# A nanobody against a bacterial DUF1805 domain-containing protein

A helical arginine is the landmark of this site on the target, a bacterial DUF1805 domain-containing protein. The starting nanobody meets it with both CDR1 and CDR3, while CDR2 lies against a neighboring hydrophobic patch. All structures and binding outcomes described here come from computation, not measurement.

Target sequence: MACDAYEIPTPNASLLAIRAGSGMLACGYLKIETAEKLGDALAIVTGVGDFEQMLEKPVAAASSAAAALGVRVGMSGREALICMK

Starting nanobody, numbered sequentially along the chain: QLQLVETGGGLVKPGGSLRLSCVVSGFNLEFYSMAWVRQAPGKELEWVSSISQILGRIYYEDSVKGRFTISTDNAKNTLYLQMSSLKPEDTAVYYCARSPSSRDIKAADHWGQGTQVTVSS

Folding the sequences together gives this model.
């Protein structure tokens, strides 16, 4: 499964996101509340500086749509992407 | 339960080719960073190549670029290393490894038993 990975440099960090087929894994710049309103599957990992770290870090938050696909807080970002593929 | 089994090694003359295979069981290699690592006699482990299918990225150590090609067959849960233009300095035991990171071989959490490649006249 090849995902699309997006990086937007910010003054002090990077906005990072990895899009799977059914949802998205993103860094702390994105808000779960917005994903809830839209019905989007979104999982958040924090403390990440690149895409490899996003796959390694535990999910800190997940939208209801992501949870319906099997995403759980505490699983790795990799596992969350597999759920949302 | 997790198992990585390398095959395809052997004796080959300089300039020859070999294809190494690593059959994986217990996990789906498509979702993990996979690597080839080698150890020449009396030397430290040397990372050779990595692939991340999630991120769509392939990496090679400088001395093998253009000669070696890493690939996968997800249906067979198998990782490959196609080696061409082999040189005596490529002589080593080649290992298949799984790593959380395609750039950090020291983080590898599962290894195969290795397969011997000998390049000699």
């Amino acid at each position: 499964m090849a995902c699309d990975a997006y990086e937007i440099p910010t003054p002090n960090a990077s906005l990072l996101a990895i899009r799977a087929g059914s949802g998205m894994l993103a860094c702390g710049y994105l808000k779960i509340e917005t994903a809830e309103k839209l019905g989007d599957a979104l999982a958040i990992v924090t403390g990440v500086g690149d895409f490899e770290q996003m796959l390694e870090k535990p999910v800190a938050a997940a939208s209801s749509a992501a949870a319906a696909l099997g995403v759980r807080v505490g699983m790795s970002g990799r596992e969350a992407l597999i759920c949302m593929k | 339960q997790l198992q990585l089994v390398e095959t395809g090694g052997g004796l080959v003359k300089p300039g020859g080719s070999l294809r190494l295979s690593c059959v994986v069981s217990g996990f789906n290699l498509e979702f993990y960073s996979m690597a080839w690592v080698r150890q020449a006699p009396g030397k430290e482990l040397e990372w050779v190549s990595s692939i991340s299918q999630i991120l769509g990225r392939i990496y090679y150590e400088d001395s093998v670029k253009g000669r070696f090609t890493i690939s996968t067959d997800n249906a067979k849960n198998t990782l490959y290393l196609q080696m061409s233009s082999l040189k005596p300095e490529d002589t080593a035991v080649y290992y298949c490894a799984r790593s959380p990171s395609s750039r950090d071989i020291k983080a590898a959490d599962h290894w195969g038993q290795g397969t011997q490649v000998t390049v000699s006249s």

## The aromatic residues of CDR1 and the tip of CDR2

Y32E/R57L ranks lower than the starting design, the initial running best. Binder Tyr32 rests against target Arg78, and binder Arg57 grazes target Phe51. Glutamate could in principle pair with the arginine, but it gives up a broad ring surface. The mutant has no reliable modelled pose, so that explanation is tentative.

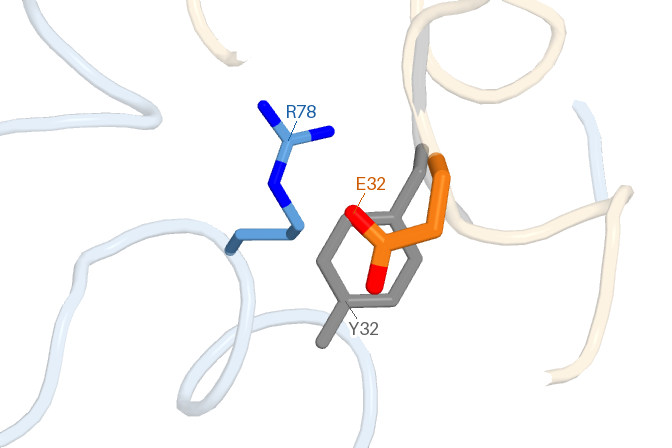
Y32E beside target Arg78, with the old side chain in gray, the new one in orange and the target in blue. Each close-up shows one of several predicted models, with close polar atoms joined by dashes; some don't hold up in repeat predictions, and the text doesn't count them.

E30N/F31Y/L55I/P100S leaves the prediction about level and is not kept. Binder Asn30 preserves the hydrogen bond to the backbone of target Met1, and Tyr31 adds one to target Lys85. Other hydrogen bonds appear, but binder positions 30, 54 and 100 lose packing against target Met1, Leu55 and Glu56, respectively. The polar gains may offset the lost packing.

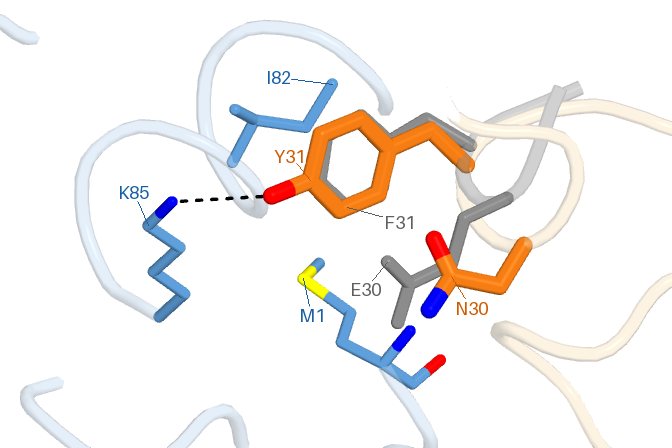
F31Y and E30N with target Met1, Ile82 and Lys85.

L55F/R103F brings a large predicted loss. Binder Leu55 sits against target Phe51, Glu52 and Leu55, while Arg103 in CDR3 forms a salt bridge with target Asp50. The phenylalanines add bulk at the first site and remove the charge at the second. Either could hurt, and the mutant cannot be placed with confidence.

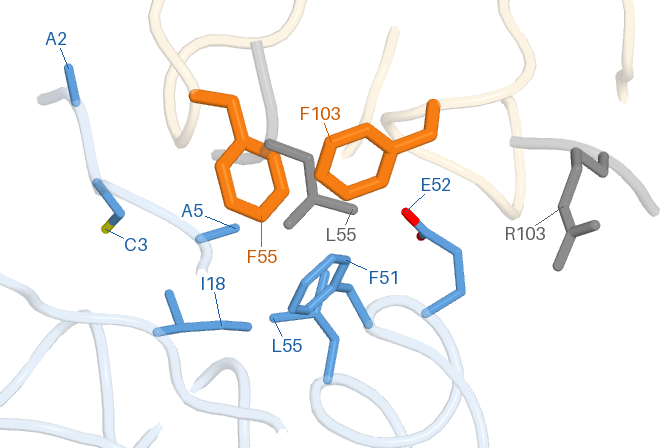
L55F and R103F, with target residues including Ile18, Phe51, Glu52 and Leu55.

E30L/I54L comes out behind in the prediction. Binder Glu30 hydrogen-bonds to the backbone of target Met1, which a leucine side chain cannot do. Binder Ile54 pairs backbone to backbone with target Cys3, and moving its branch point may disturb that fit. No dependable pose is available to check either idea.

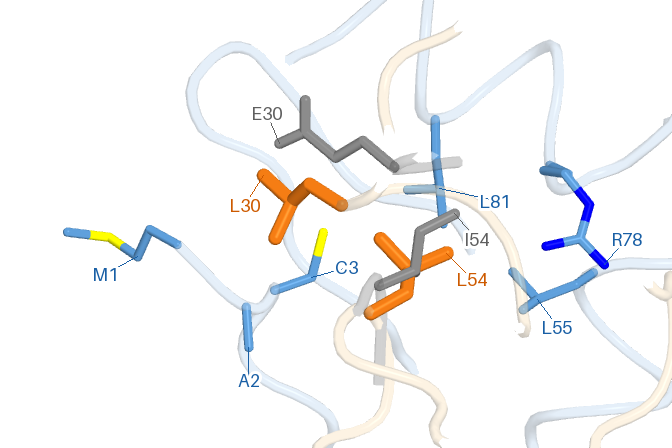
I54L and E30L near target Met1, Cys3, Leu55 and Leu81.

Q53E/L55I ranks about the same, so the starting design stays. Binder position 53 only brushes target Met1 and Ala2 with either side chain. Binder Ile55 adds contact with target Ile18, and Phe31 and Ile54 find new packing, but CDR1 loses its hold on target Met1. The contacts seem to be redistributed without net benefit.

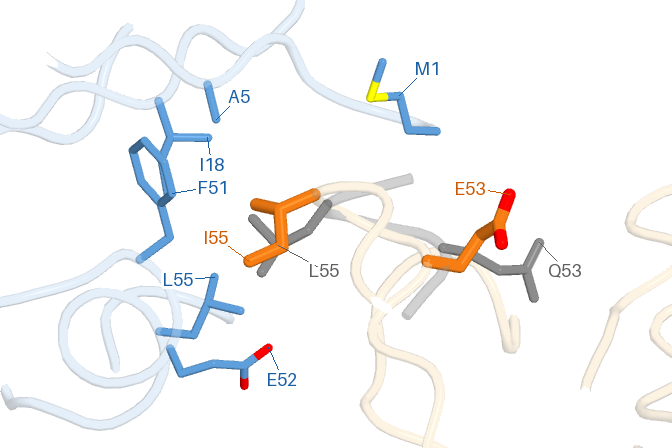
L55I and Q53E with target Met1, Ile18, Phe51 and Leu55.

## Around target Arg78 and the N-terminus

Y32W/I54M gives a predicted gain and becomes the running best. Binder Trp32 keeps the contact with target Arg78 and offers it a larger aromatic face. Binder Met54 retains the backbone hydrogen bond to target Cys3, while its packing shifts from target Cys3 and Leu55 to Met1, Arg78 and Leu81. A flexible, unbranched side chain plausibly reaches farther across this surface. The gain belongs to the pair, and it comes despite the loss of binder Pro100's backbone hydrogen bond to target Arg78.

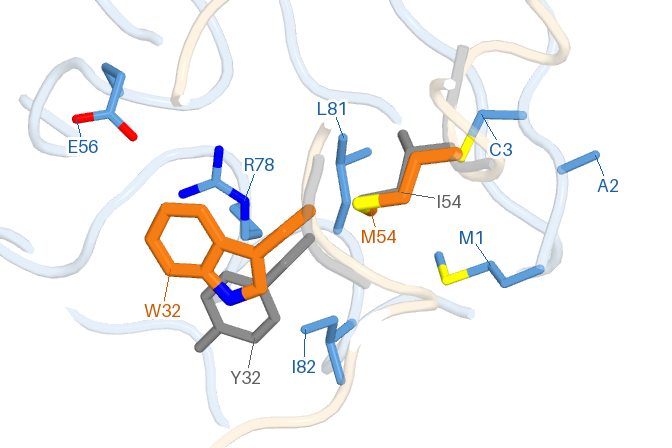
I54M and Y32W among target Met1, Cys3, Arg78 and Leu81.

F31Y/P100V comes out ahead in the prediction, and both mutations are carried forward. Binder Tyr31 keeps phenylalanine's packing on target Met1 and Ile82 and its backbone bond to Arg78, while the added hydroxyl reaches target Lys85. Binder Val100 lies against target Glu56 as proline does, and Met54 picks up target Leu55. The Lys85 bond is an appealing explanation, but it also forms in E30N/F31Y/L55I/P100S without a gain, so the accompanying residues probably matter.

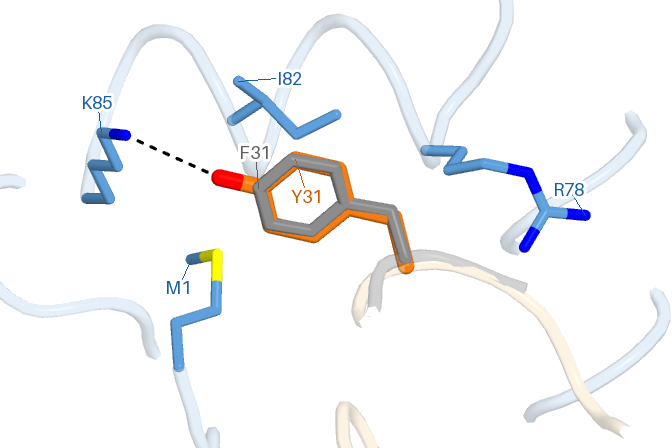
F31Y with target Met1, Arg78, Ile82 and Lys85.

For M54L/L55I, the predicted effect is strongly negative. Binder Leu54 touches only target Leu55, giving up Met1, Arg78 and the backbone bond to Cys3. Binder Tyr31 also loses target Met1. Since Ile55 keeps the same partners as the leucine it replaces, the contacts point to position 54, where branching in the middle of the side chain may fit poorly.

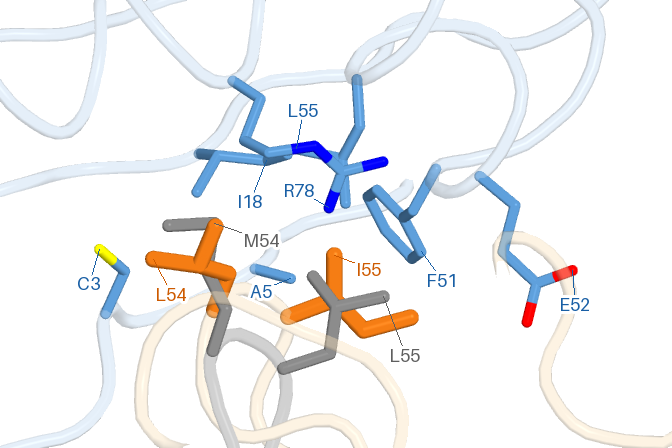
M54L and L55I beside target Cys3, Phe51, Leu55 and Arg78.

Y31W/W32E/M54V/S102Y ranks far lower. The binder loses the hydroxyl that reaches target Lys85, the ring against Arg78, the long side chain near Met1 and the small serine bonded to Glu52. With so much altered and no trustworthy pose, the loss cannot be assigned to one mutation.

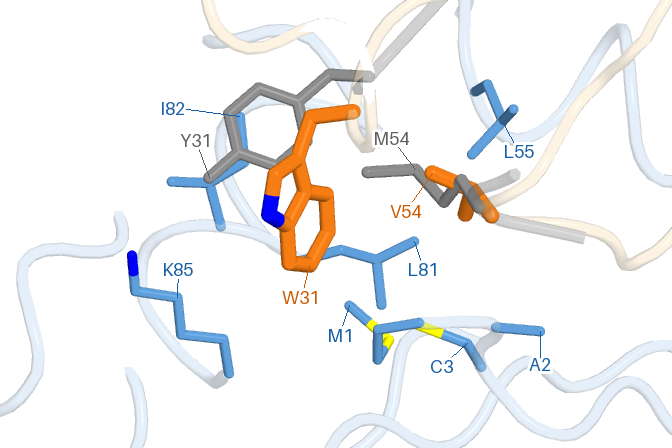
M54V and Y31W with target Met1, Cys3, Ile82 and Lys85.

W32Y/S101L produces a predicted loss. Binder Tyr32 still lies on target Arg78, but Leu101 in CDR3 cannot reproduce serine's hydrogen bond to target Glu52 and hardly touches that residue. Binder Val100 also leaves target Glu56. The smaller ring and a looser CDR3 may both contribute, outweighing a new contact between binder Leu55 and target Ile18.

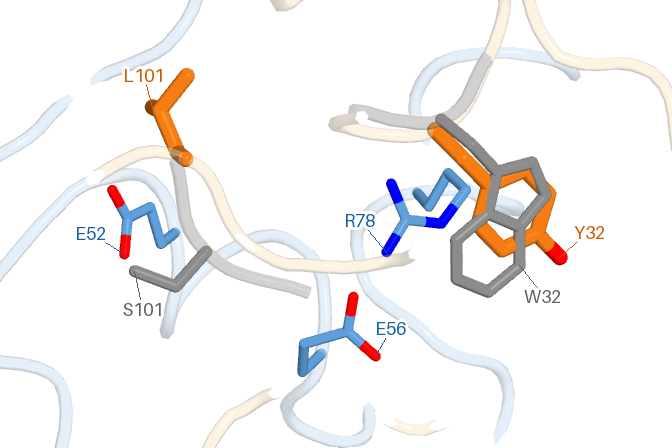
W32Y and S101L with target Glu52, Glu56 and Arg78.

Y31W/W32Q/M54Y/V100R comes out far behind in the prediction. The original residues cover target Met1, Leu55, Glu56, Arg78 and Ile82, whereas the mutant has no convincing placement. Larger rings at binder positions 31 and 54 could crowd the target's N-terminus, and Gln32 offers no aromatic face to the arginine.

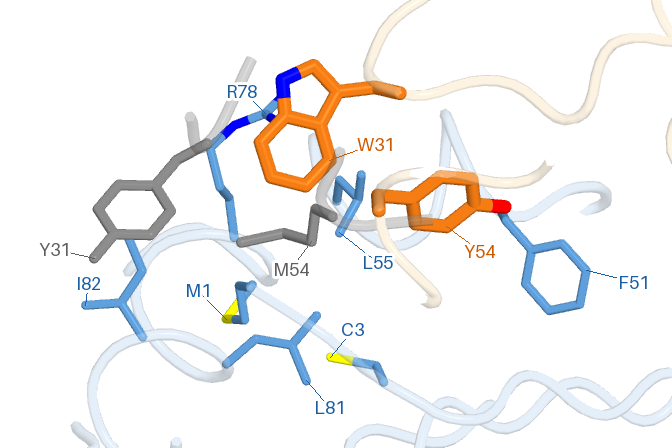
M54Y and Y31W among target Met1, Cys3, Arg78 and Ile82.

## CDR3 and the acidic edge

The predicted effect of L55I/S101G is negative. Binder Gly101 has no hydroxyl to offer target Glu52 and may make the loop more flexible. CDR2 changes too: Ile55 trades target Leu55 for Ile18, Met54 loses its backbone bond to target Cys3, and Arg57 leaves target Phe51. Either loop could account for the result.

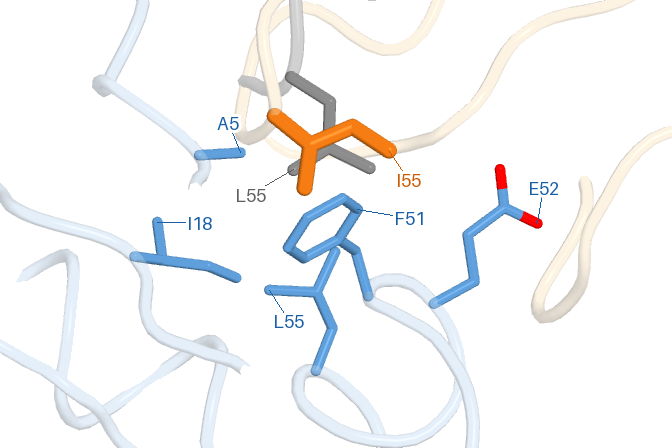
L55I with target Ala5, Ile18, Phe51, Glu52 and Leu55.

W32P/L55I/V100A/S102T leads to a large predicted loss. Proline removes the binder's ring from target Arg78 and constrains the CDR1 backbone, alanine offers less surface to target Glu56, and threonine adds a methyl group beside target Glu52. These remain possible causes only, because the mutant's pose is uncertain.

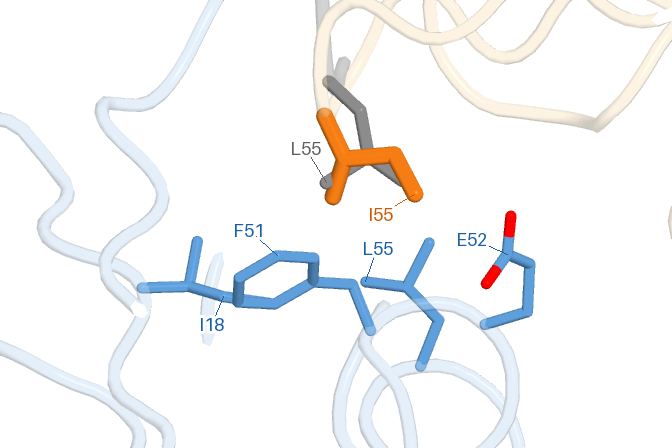
L55I near target Ile18, Phe51, Glu52 and Leu55.

V100L/S101L ranks lower than the running best. Binder Leu100 maintains the packing against target Glu56, while Leu101 replaces a hydrogen bond to target Glu52 with simple packing. Depriving a carboxylate of a polar partner is the likelier cost, which would also fit the other mutant containing S101L.

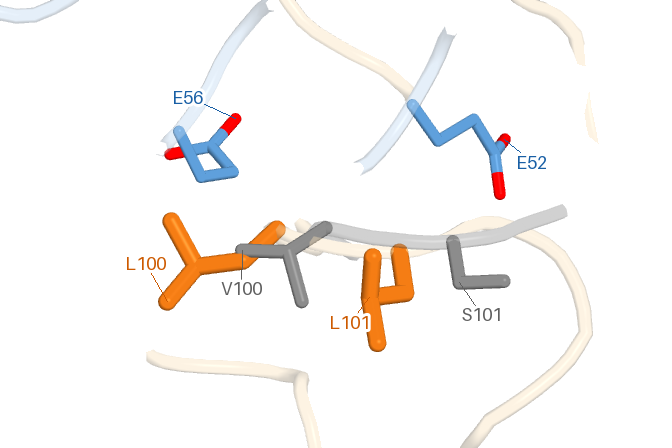
V100L and S101L beside target Glu52 and Glu56.

W32Y/Q53E/V100L/S101R makes essentially no predicted difference and is not adopted. Binder positions 32, 53 and 100 keep their partners. Binder Arg101 exchanges the hydrogen bond to target Glu52 for a salt bridge with target Asp50, and Arg57 loses target Phe51. The salt bridge may compensate for what is lost, suggesting that this acidic edge accepts more than one kind of polar partner.

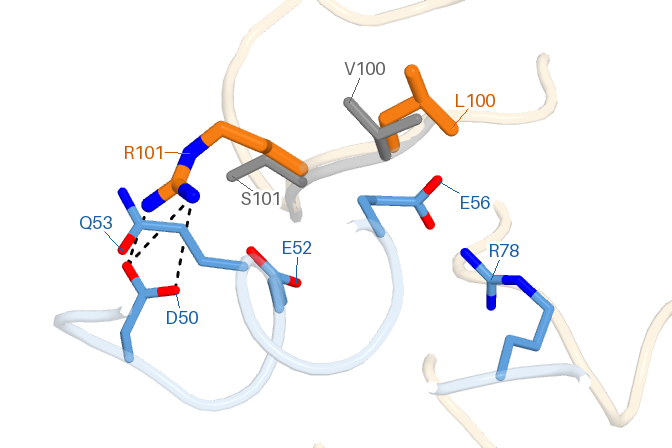
V100L and S101R with target Asp50, Glu52, Glu56 and Arg78.

## CDR2 and the hydrophobic patch

L55F/S102R comes out behind in the prediction. Binder Phe55 spreads across target Ala5, Ile18, Phe51 and Leu55, but Met54 loses target Met1 and Arg78, and Val100 loses target Glu56. Despite its complementary charge, binder Arg102 finds no lasting partner, whereas serine bonds to target Glu52 through both backbone and side chain. New contacts to that glutamate from binder Ser33 and Ser101 apparently do not make up the difference.

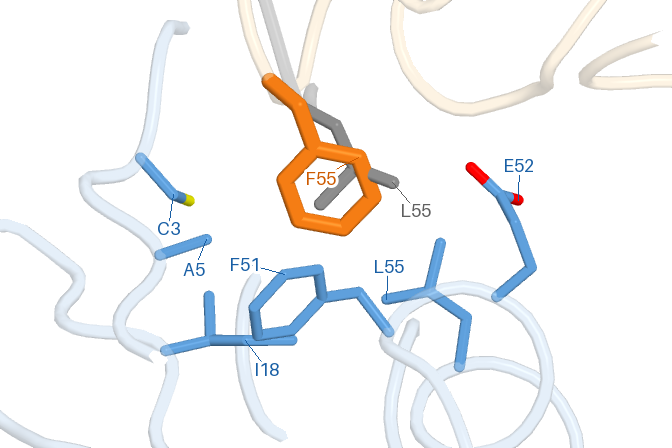
L55F among target Ala5, Ile18, Phe51 and Leu55.

M54I/V100R has a negative predicted effect. Binder Ile54 keeps the backbone bond to target Cys3 and packs against Cys3 and Leu55, but lacks methionine's reach to Met1 and Arg78. Binder Arg100 lies against target Glu56 without forming a salt bridge. The result is consistent with a preference for methionine at position 54, although the arginine may share responsibility.

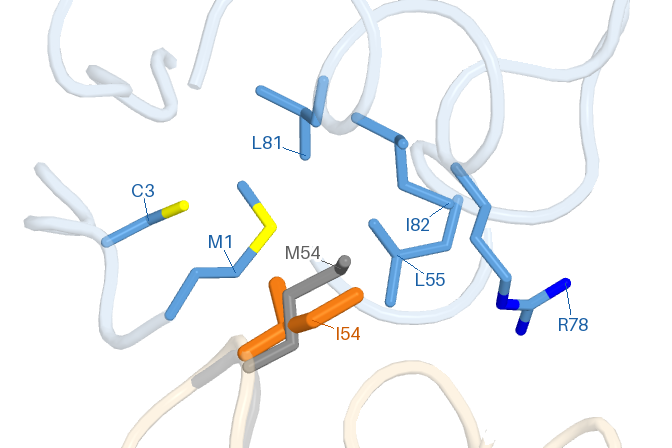
M54I with target Met1, Cys3, Leu55 and Arg78.

S33V/S52I/L55I/A108I ranks higher and becomes the running best. Binder Ile52 packs against target Glu52, where serine has no stable contact. Binder Ile55 keeps target Phe51 and reaches the strand residues Ala5 and Ile18, while both it and Met54 leave target Leu55. Val33 in CDR1 and Ile108 in CDR3 make no persistent target contact, so any contribution from them is presumably indirect. L55I also appears in level and losing mutants, and the credit stays with the combination.

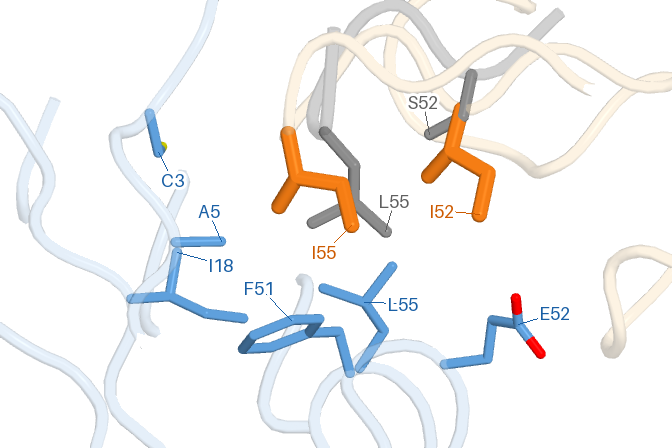
L55I and S52I with target Ala5, Ile18, Phe51 and Glu52.

## The whole interface

This last mutant is the best design overall. It carries F31Y/Y32W/S33V/S52I/I54M/L55I/P100V/A108I, ranks far higher than the starting nanobody and has a confidently predicted interface.

Final sequence: QLQLVETGGGLVKPGGSLRLSCVVSGFNLEYWVMAWVRQAPGKELEWVSSIIQMIGRIYYEDSVKGRFTISTDNAKNTLYLQMSSLKPEDTAVYYCARSVSSRDIKAIDHWGQGTQVTVSS

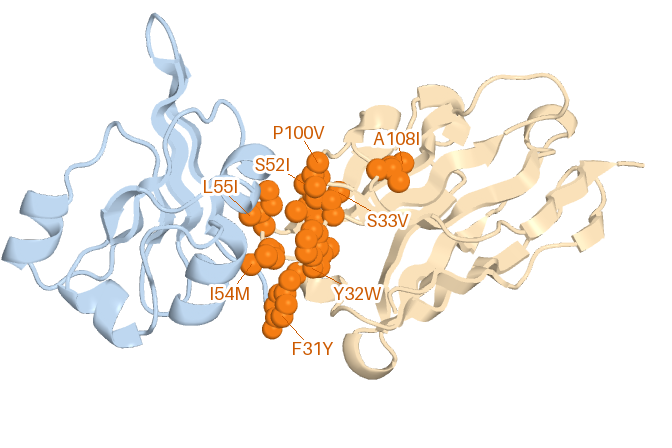
The final complex, with the target in pale blue, the binder in pale orange and side chains that differ from the start as orange spheres.

The predictions favor an aromatic CDR1, a hydrophobic CDR2 and small polar residues in CDR3, though each preference is inferred from mutations made in groups. In CDR1, Tyr31 covers target Met1, Arg78 and Ile82 and bonds to Lys85, Trp32 lies against target Arg78, and Glu30 supplies a polar partner for the backbone of target Met1.

In CDR2, the favored residue at position 54 is a flexible methionine, which in the final design pairs its backbone with target Cys3 and touches target Leu81. Around it, binder Ile52 meets target Glu52, Ile55 covers target Ala5, Ile18 and Phe51, and Arg57 also rests on target Phe51. In CDR3, the predictions favor valine at position 100 against target Glu56, a side-chain hydrogen-bond donor at 101, and serine at 102 facing target Glu52.

The changes to avoid are those that recur in lower-ranked mutants: a nonaromatic residue at binder position 32, leucine at 54, tryptophan at 31, leucine at 101 and anything larger than serine at 102. Charge matching alone is a poor guide here, since mutants with glutamate at binder position 32, or arginine at 100 or 102, all come out behind in the prediction.